User: Which surface of the target does this minibinder cover? The target is a gamma-glutamylcyclotransferase family protein from Bacillaceae, and the binder has 64 residues.
Target sequence: MHKVFVYGTLRKGGTNEHYLKGASCISNQCWTFGELHDTGFGYPAIKQHPSFKVFGEIYEIDDEQLKLVDELEDYEEGRENNLYDRIKMTVYTNEGEEEVFVYLGRNQLFEKSCLVESGDWLKYLLGE
Starting binder: NNMSAEERIKELKERIMELREKEDSEGFTDEEFEEERRLKKEFKQLARAQGGEALMEAYPLFLN

This is the structural model for those sequences.
């Protein structure tokens, strides 16, 4: 079993939530440090940064689901031209700290991006 | 098939959008989810062959 932090289309109510069907939601109110960017392509990406916060959810998924999420995120180990990279990061919940997988955007996703100051993708889509 | 990569990419986007509408209203069968994933995989392969920007621009509904 793996823990994954999701902050965009994989969140409950997001366009890809079905990738996490049947997975346990460990936390629906958590965050990690980083800049949340609107890539300009209809999806978000996190750029590593020590000061800003990105809000999201933690799900517990099996190896099969992790493979499917990697596929969605365009992540392959060792490949030079991934759109996202999967790394372990500290995510903060009401219960404390968790070391979980996070998908970070690679540089090309930020060339035309803008910062989502709230750090909350779903609120941003609603115009809040 | 004799369809250009650009035409196939457009077709794939349209079909994926149709599947998404089905998922939003009724949910997916296992077969529909597998089909969505196969179409997305083909889309990525074609878009990547045309350059990284084509992948980012042509794939707005599929990434994190």
């Amino acid at each position: 079993m793996h823990k994954v932090f999701v902050y965009g289309t994989l969140r409950k109510g997001g366009t890809n939530e079905h990738y996490l069907k049947g997975a346990s939601c460990i936390s629906n109110q958590c965050w990690t440090f980083g800049e949340l960017h609107d890539t300009g392509f209809g999806y978000p990406a996190i750029k590593q940064h020590p000061s800003f916060k990105v809000f999201g959810e933690i799900y517990e998924i099996d190896d099969e689901q992790l493979k499917l999420v990697d596929e969605l995120e365009d992540y392959e180990e060792g490949r030079e031209n991934n759109l996202y990279d999967r790394i372990k990061m500290t995510v903060y919940t009401n219960e404390g700290e968790e070391e979980v997988f996070v998908y970070l955007g690679r540089n090309q996703l930020f060339e035309k991006s803008c910062l989502v100051e709230s750090g909350d993708w779903l609120k941003y889509l609603l115009g809040e | 098939n004799n369809m250009s990569a650009e035409e196939r990419i457009k077709e794939l986007k349209e079909r994926i959008m149709e599947l998404r509408e089905k998922e939003d209203s009724e949910g997916f069968t296992d077969e529909e989810f597998e089909e969505e994933r196969r179409l997305k995989k083909e889309f990525k392969q074609l878009a990547r062959a045309q350059g990284g920007e084509a992948l980012m621009e042509a794939y707005p509904l599929f990434l994190n």

Expert: It covers a patch with three kinds of ground. One part, around the target's His18, Tyr19 and Leu68, is mostly aromatic and greasy, and the binder's Phe33 lies against it. Next comes a charged stretch where the target's Glu71 and Asp74 sit near its Arg79; the binder's Arg37, Lys44 and Arg48 work there. The third part, with the target's Phe41, Tyr43, Leu83 and Leu109, meets the binder's third helix, chiefly Leu55, Met56 and Leu63. None of these binders has been made or tested: the structures are computed, and every effect on binding is a prediction.

User: Take proline in place of Glu23, near the end of helix 1, with alanine in place of Glu57 on helix 3. Does this variant lose affinity for the target?

Expert: No, affinity is predicted to be preserved, and the start remains the working design. Glu23 rests on the target's His18, and Pro23 loses that contact. Ala57 still touches the target's Phe41, as Glu57 does. Neither side chain seems to carry much of the binding here, though the pair was only judged together.

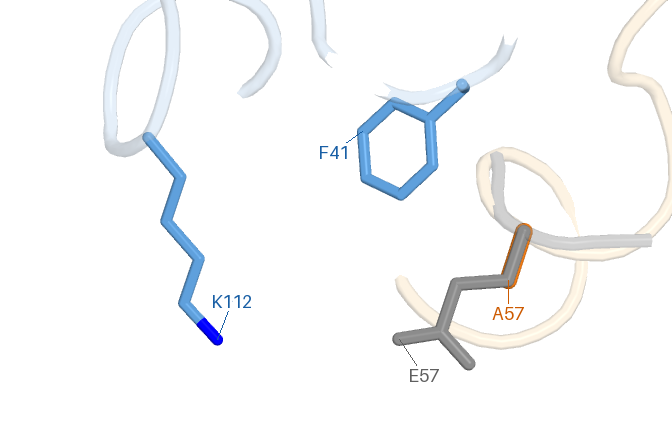
Alanine in place of Glu57, beside the target's Phe41 and Lys112, with the old side chain gray, the new one orange and the target's residues blue. Throughout, dashed lines are the polar contacts of just the one model drawn; the text follows the consensus of the predictions, so the two can differ.

User: Assume tyrosine in place of Arg20 on helix 1, lysine in place of Glu36 and glutamate in place of Lys40 on helix 2, and arginine in place of Leu55 on helix 3 were introduced. Is binding to the target predicted to drop?

Expert: No, it's predicted to stay level, so nothing is carried forward. Tyr20 swaps a hydrogen bond at the target's Thr15 for one to its Asn16. Lys36 and Glu40 both now bond to the target's Tyr19, giving up His18 and Asn16 respectively. Arg55 keeps Leu55's packing on the target's Leu83 and adds a salt bridge with its Asp74, but it also sits near the target's Arg79. That like charge may offset the gain.

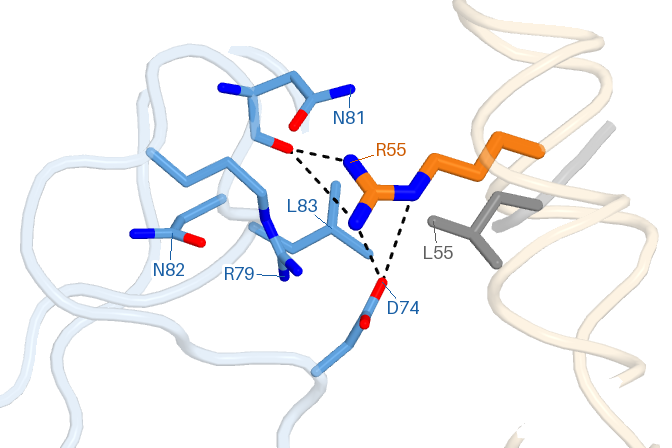
Arginine in place of Leu55, near the target's Asp74, Arg79, Asn81, Asn82 and Leu83.

User: How would methionine in place of Leu61 and isoleucine in place of Leu63, both on helix 3, change the interaction with the target?

Expert: They likely wouldn't change it, by this prediction, and the working design stays as it is. Leu61 only grazes the target's Asn16, and Met61 has no lasting contact. Ile63 still packs on the target's Tyr43 but loses the backbone hydrogen bond to Thr9. Both swaps keep a greasy side chain of similar size, which may be why little changes.

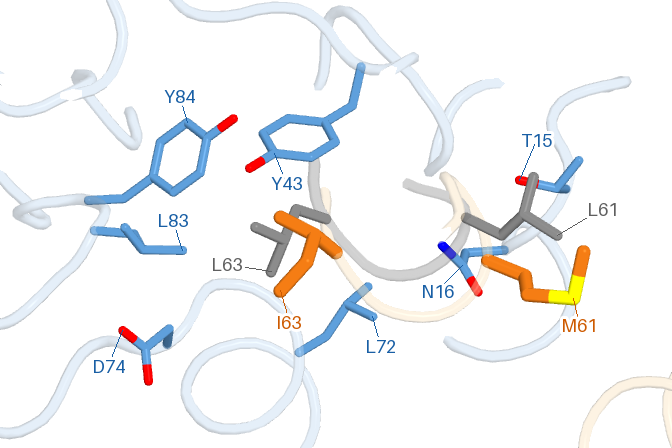
Isoleucine in place of Leu63 and methionine in place of Leu61, near the target's Asn16, Tyr43, Leu72 and Tyr84.

User: Next, arginine in place of Lys41 on helix 2, glutamate in place of Gly52 and alanine in place of Pro60 on helix 3, and arginine in place of Asn64 at the tail. Is this binder improved by the four substitutions?

Expert: It appears so, and by a large predicted margin; all four are carried into the working design. Lys41 and Gly52 had no steady contacts. Arg41 forms a salt bridge with the target's Glu71, taking over from the binder's Arg37, and Glu52 bonds to and packs on the target's Gln108. Ala60 rests on the target's Tyr43, where Pro60 made only slight contact with Phe41 and Gly42. Arg64 gives up Asn64's contacts, including those with the target's Thr9 and Tyr84, for a backbone bond to Thr15 and packing on Gly42. The binder's Lys44 also gains a salt bridge with the target's Asp74. Better charge pairing may contribute, but no single substitution can be credited.

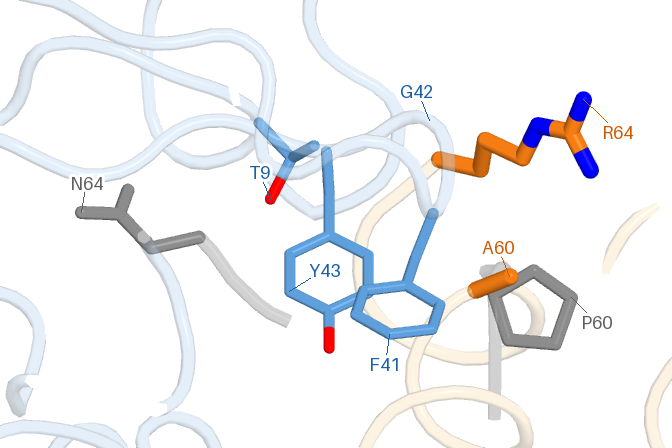
Arginine in place of Asn64 and alanine in place of Pro60, near the target's Thr9, Phe41, Gly42 and Tyr43, with the old binder laid onto the new pose.

User: From there, put tyrosine in place of Phe28 in the loop between the first two helices, glutamine in place of Phe33, valine in place of Glu52 and aspartate in place of Leu63. Does this variant lose affinity for the target?

Expert: Yes, a large loss is predicted, and none of the four is kept. The model finds no placement it trusts, so the new contacts can't be read. In the working design, Phe28 and Phe33 pack on the target's His18, Phe33 also reaches Tyr19 and Leu68, and Glu52 holds Gln108. Leu63 sits among the target's Tyr43, Leu72 and Tyr84, a greasy setting that probably suits a charged aspartate poorly.

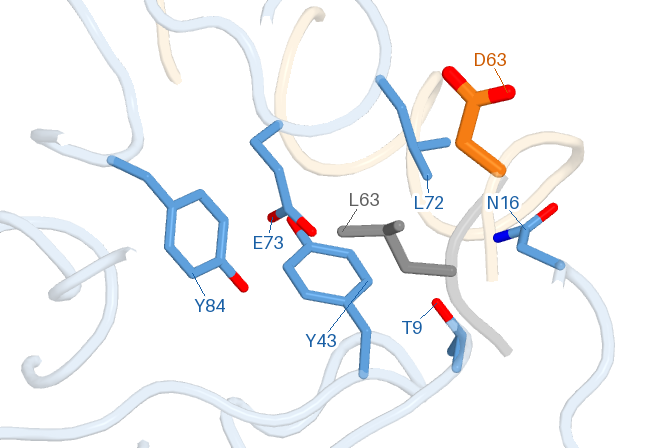
Aspartate in place of Leu63, near the target's Tyr43, Leu72, Glu73 and Tyr84.

User: Assume histidine in place of Arg41 and phenylalanine in place of Tyr59 on helix 3 were introduced. Is binding to the target predicted to drop?

Expert: Yes, it's predicted to drop a long way, so Arg41 and Tyr59 stay. His41 has no steady contact, and the binder's Arg37 picks up the salt bridge with the target's Glu71 instead. Lys44 loses its own with Asp74. Phe59 still packs on the target's Tyr43, Asp74 and Leu83, and adds Glu73 and Tyr84. What it lacks is the hydroxyl, and with it the hydrogen bond to the backbone of the target's Leu72. That may matter, but the two substitutions aren't separated.

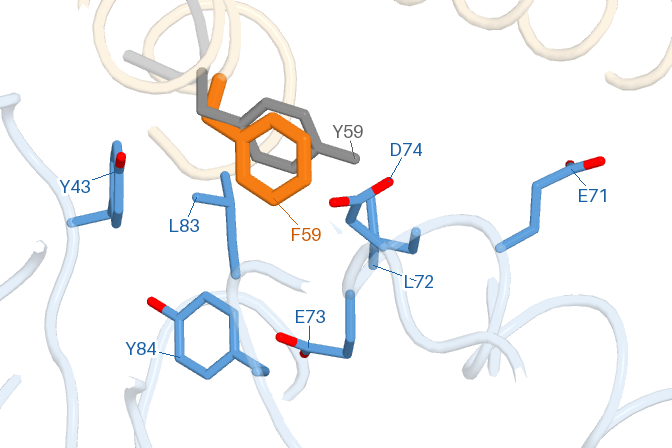
Phenylalanine in place of Tyr59, near the target's Tyr43, Leu72, Asp74 and Leu83.

User: How would valine in place of Phe33, tryptophan in place of Phe62, isoleucine in place of Leu63 and tyrosine in place of Arg64 change the interaction with the target?

Expert: Together they would weaken it greatly, according to the prediction, and the working design is unchanged. There is again no reliable pose to inspect. Phe33 covers the target's His18, Tyr19 and Leu68, and valine is probably too small to do the same. Phe62 and Arg64 make backbone bonds to the target's Asn16 and Thr15. Isoleucine at 63 was tolerated in the starting design, so it may not be the main problem.

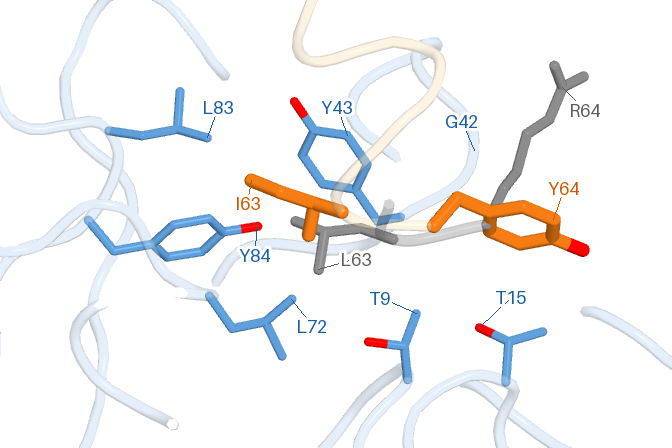
Isoleucine in place of Leu63 and tyrosine in place of Arg64, near the target's Thr15, Gly42, Tyr43 and Leu72.

User: Now tyrosine in place of Arg41, methionine in place of Leu55, glutamine in place of Met56 and tyrosine in place of Phe62. Is this binder improved by them?

Expert: It appears not; predicted binding worsens by a large margin, and all four are dropped. Tyr41 barely reaches the target's Glu71, and Met55 loses Leu83. Met56 packs on the target's Phe41, Gln108 and Leu109 and makes a backbone bond to Tyr43; Gln56 keeps only a faint touch on Phe41 and Glu111. A polar side chain probably suits that greasy spot badly. Tyr62 does gain a bond to the backbone of the target's Glu71 and packing on Leu72, which evidently isn't enough.

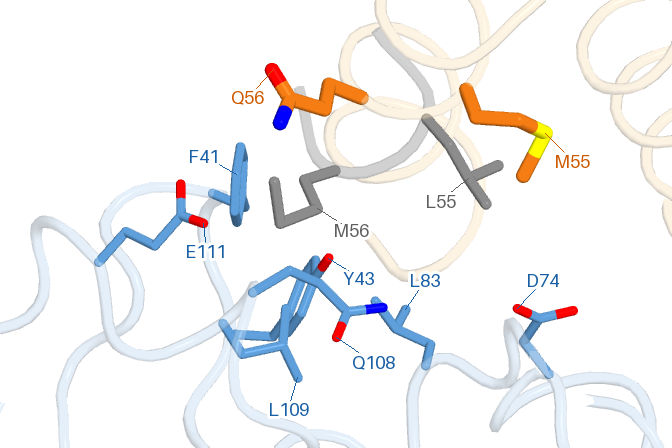
Glutamine in place of Met56 and methionine in place of Leu55, near the target's Phe41, Tyr43, Leu83 and Leu109.

User: Try aspartate in place of Glu23, histidine in place of Arg48 on helix 2, histidine in place of Leu55 and methionine in place of Tyr59. Does this variant lose affinity for the target?

Expert: Yes, much of its affinity is predicted to be lost, and the working design stands. Arg48 forms a salt bridge with the target's Asp74 and bonds to Asn81, despite having Arg79 close by. His48 only brushes Arg79 and Asn81, perhaps because it is shorter and mostly uncharged. His55 leaves the target's Leu83 for Asp74, Met59 loses Tyr43 and the bond to Leu72's backbone, and Asp23 hardly meets His18.

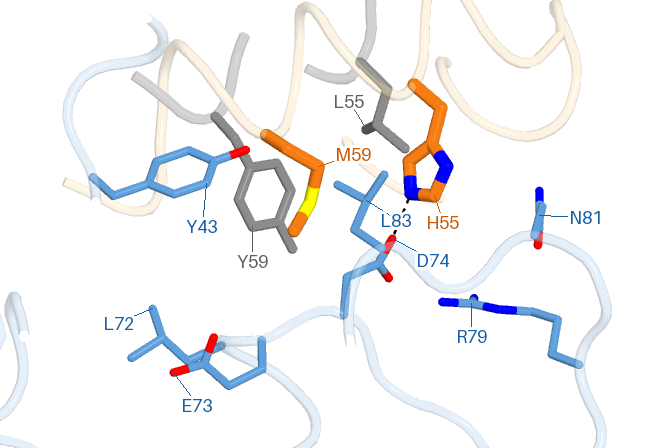
Methionine in place of Tyr59 and histidine in place of Leu55, near the target's Tyr43, Leu72, Asp74 and Leu83.

User: Assume tyrosine in place of Phe28, methionine in place of Glu36, glutamine in place of Lys44 and phenylalanine in place of Arg48 were introduced. Is binding to the target predicted to drop?

Expert: Yes, a steep drop is predicted, so these four go no further. The model can't place the variant with confidence. In the working design, Glu36 bonds to the target's His18, while Lys44 and Arg48 both form salt bridges with Asp74. Glutamine and phenylalanine remove those two positive charges, a likely handicap beside an acidic residue.

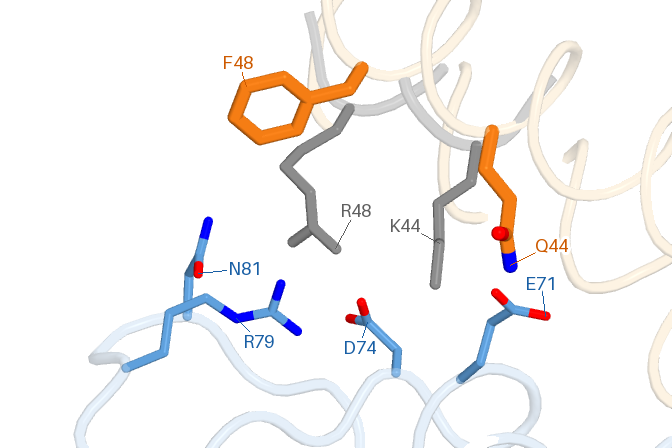
Phenylalanine in place of Arg48 and glutamine in place of Lys44, near the target's Glu71, Asp74, Arg79 and Asn81.

User: How would methionine in place of Glu23, valine in place of Phe28, arginine in place of Lys44 and asparagine in place of Arg48 change the interaction with the target?

Expert: They would weaken it, plainly though less drastically, in the prediction; the working design is kept. Met23 and Val28 still pack on the target's His18. Arg44 lies against Asp74 but loses the salt bridge and the bond to Glu71's backbone. Asn48 has no steady contact, probably because it is short and uncharged. Elsewhere, the binder's Leu55 comes away from the target's Leu83.

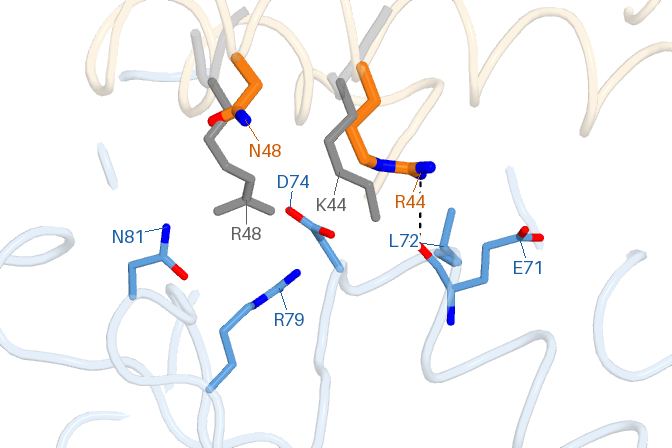
Arginine in place of Lys44 and asparagine in place of Arg48, near the target's Glu71, Asp74, Arg79 and Asn81.

User: Consider aspartate in place of Glu53 and valine in place of Ala60, both on helix 3. Is this binder improved by the pair?

Expert: It appears not; predicted binding is far worse, and neither is adopted. Glu53 forms a salt bridge with the target's Lys112. Asp53 is shorter and makes no steady contact, so reach may be the issue. Val60 shifts from the target's Tyr43 to Phe41. Lys44 also loses its salt bridge with the target's Asp74, and which substitution does the harm is unresolved.

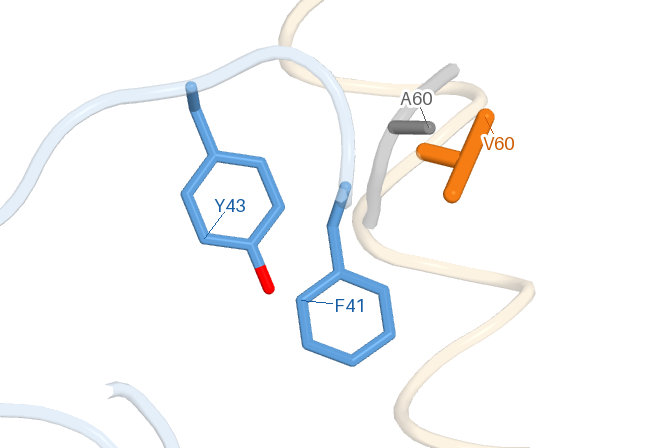
Valine in place of Ala60, near the target's Phe41 and Tyr43.

User: Put tyrosine in place of Arg37 on helix 2, leucine in place of Arg48, tryptophan in place of Tyr59 and valine in place of Ala60. Does this variant lose affinity for the target?

Expert: Yes, a large loss is predicted, and the working design doesn't change. No dependable pose emerges, so only the old contacts can be described. Arg37 packs on the target's Tyr19 and Leu68, Tyr59 on Tyr43, Asp74 and Leu83, and Ala60 on Tyr43. Arg48 pairs with the target's Asp74, which an uncharged leucine cannot do; that is a plausible part of the loss.

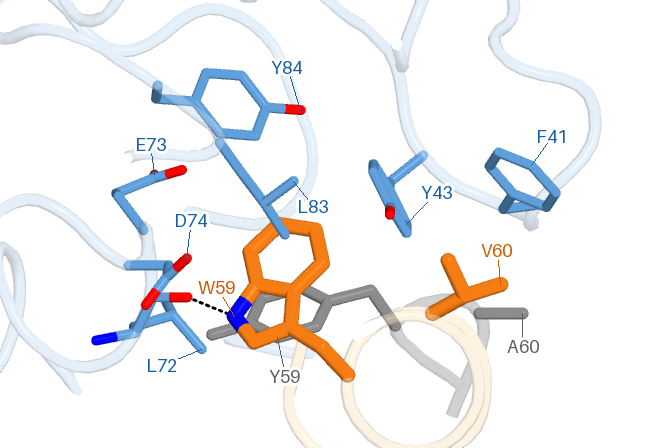
Tryptophan in place of Tyr59 and valine in place of Ala60, near the target's Phe41, Tyr43, Leu72 and Leu83.

User: Assume methionine in place of Phe33 and tryptophan in place of Leu63 were introduced. Is binding to the target predicted to drop?

Expert: Yes, it's predicted to drop sharply, and both original residues stay. Met33 still packs on the target's His18 and Tyr19 but lets go of Leu68. Trp63 keeps Leu72 and loses Tyr43 and Tyr84. Tryptophan is greasy enough, so its bulk may be what fits poorly.

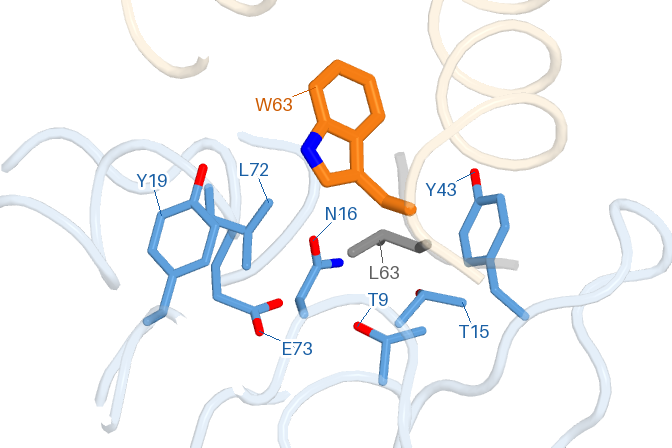
Tryptophan in place of Leu63, near the target's Asn16, Tyr43, Leu72 and Glu73.

User: How would methionine in place of Phe33, this time with methionine in place of Leu55, change the interaction with the target?

Expert: It would weaken it considerably, the prediction says, so the working design holds. Met33 again loses the target's Leu68; a slim, flexible chain may cover this patch less well than an aromatic ring. Met55 trades packing on the target's Leu83 for a faint touch on Asp74. The binder's Tyr59 gains a bond to Glu71's backbone, but Lys44 loses its salt bridge with Asp74.

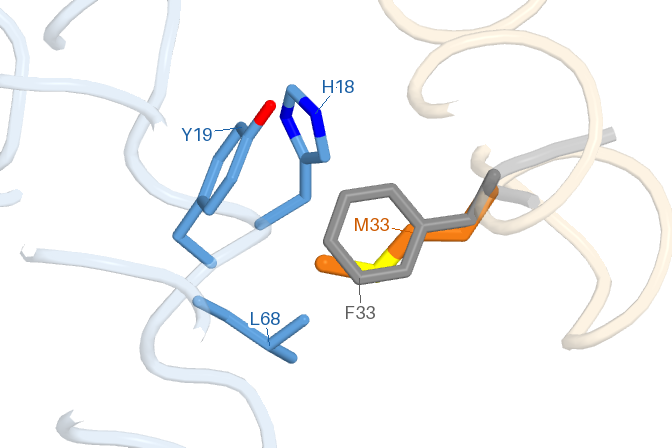
Methionine in place of Phe33, near the target's His18, Tyr19 and Leu68.

User: Next, aspartate in place of Glu26 on helix 1 and isoleucine in place of Met56 on helix 3. Is this binder improved by them?

Expert: It appears so; binding is predicted to be better, and both substitutions join the working design. The contacts don't explain why. Ile56 packs on the target's Phe41, Gln108 and Leu109 and keeps the backbone bond to Tyr43, just as Met56 does. Position 26 has no steady contact with either residue. The most to be said is that isoleucine suits this greasy spot at least as well in this pairing.

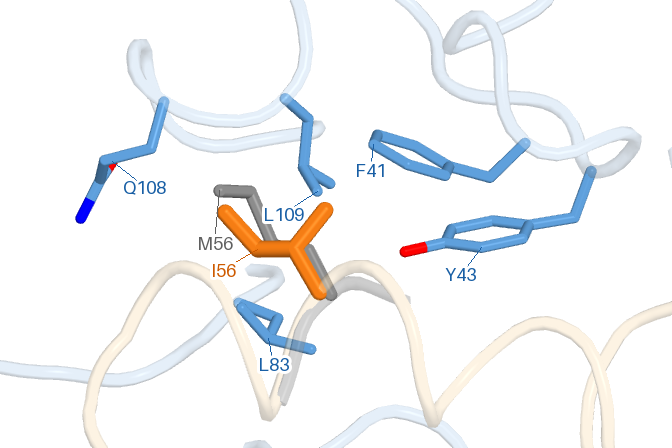
Isoleucine in place of Met56, near the target's Phe41, Tyr43, Gln108 and Leu109.

User: With those in place, put alanine in place of Glu21 on helix 1 and phenylalanine in place of Glu36. Does this variant lose affinity for the target?

Expert: Yes, a large loss is predicted, and both glutamates remain. The pose is too uncertain to read. Glu21 touches nothing steadily, whereas Glu36 hydrogen-bonds to the target's His18. Phenylalanine's side chain can't form such a bond, which may be part of the trouble. Lysine, tolerated here in the starting design, still could.

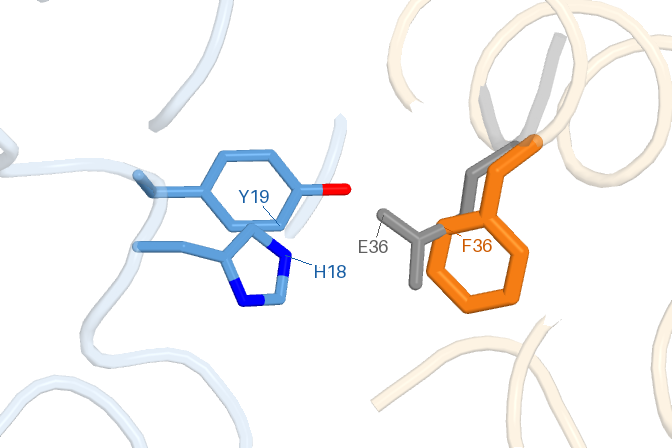
Phenylalanine in place of Glu36, near the target's His18 and Tyr19.

User: Assume tyrosine in place of Phe43 on helix 2, isoleucine in place of Glu52, methionine in place of Tyr59 and glutamine in place of Leu63 were introduced. Is binding to the target predicted to drop?

Expert: Yes, by a wide margin in the prediction, so none is carried forward. Position 43 has no steady contact before or after. Ile52 leaves the target's Gln108 for Leu83, and Met59 loses the bond to Leu72's backbone. Gln63 gains hydrogen bonds to the target's Thr9, Glu73 and Leu72 backbone but no longer packs on Tyr84. Extra polar contacts evidently don't rescue this combination.

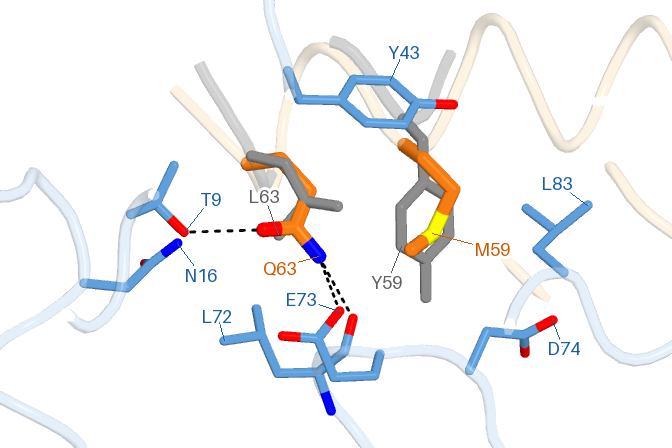
Glutamine in place of Leu63 and methionine in place of Tyr59, near the target's Thr9, Tyr43, Leu72 and Glu73.

User: How would glutamine in place of Glu23 and methionine in place of Tyr59 change the interaction with the target?

Expert: They would weaken it, by a plain predicted margin, and the working design stays put. Gln23 still packs on the target's His18. Met59 keeps Tyr43 and Leu83 but loses Asp74 and the bond to Leu72's backbone; having no hydroxyl, it can't replace that bond. The binder's Glu36 also loses its bond to His18, so the cause isn't fully isolated.

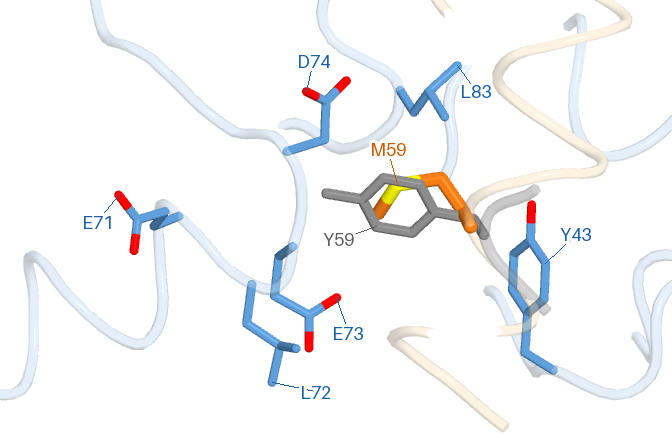
Methionine in place of Tyr59, near the target's Tyr43, Leu72, Asp74 and Leu83.

User: Which design comes out best overall?

Expert: The one that gained Asp26 and Ile56 on top of Arg41, Glu52, Ala60 and Arg64. It is predicted to bind far better than the start.
Final binder: NNMSAEERIKELKERIMELREKEDSDGFTDEEFEEERRLKREFKQLARAQGEEALIEAYALFLR

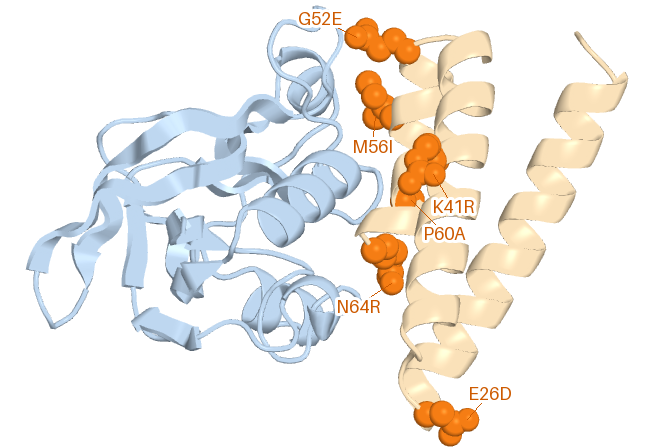
The whole final complex, with the target pale blue, the binder pale orange and the side chains that differ from the start shown as orange spheres.

User: So what does this target want from a binder?

Expert: The predictions favor matching each part of the surface with its own chemistry. Against the target's His18, Tyr19 and Leu68, they favor an aromatic residue at 33: glutamine, valine and methionine all came with large losses. At 36, a side chain able to hydrogen-bond looks safer than a greasy one.

Beside the target's Glu71 and Asp74, they favor positive charge: arginine at 41 and 48, lysine at 44. Every replacement for Arg48 accompanied a loss, though always alongside other changes.

On helix 3, they favor greasy residues at 55, 56 and 63, facing the target's Leu83, Phe41 and Tyr43. Isoleucine does well at 56, and glutamine there is best avoided. Position 63 looks sensitive to charge and bulk, while Arg55 was tolerated only in the starting design. Tyr59 is worth keeping, for packing and for its bond to Leu72's backbone; phenylalanine, methionine and tryptophan all came with losses. Small alanine at 60 looks preferable to valine, and glutamate at 52, reaching the target's Gln108, to valine or isoleucine.

Most of these substitutions were judged in groups, so these are leanings to test one at a time.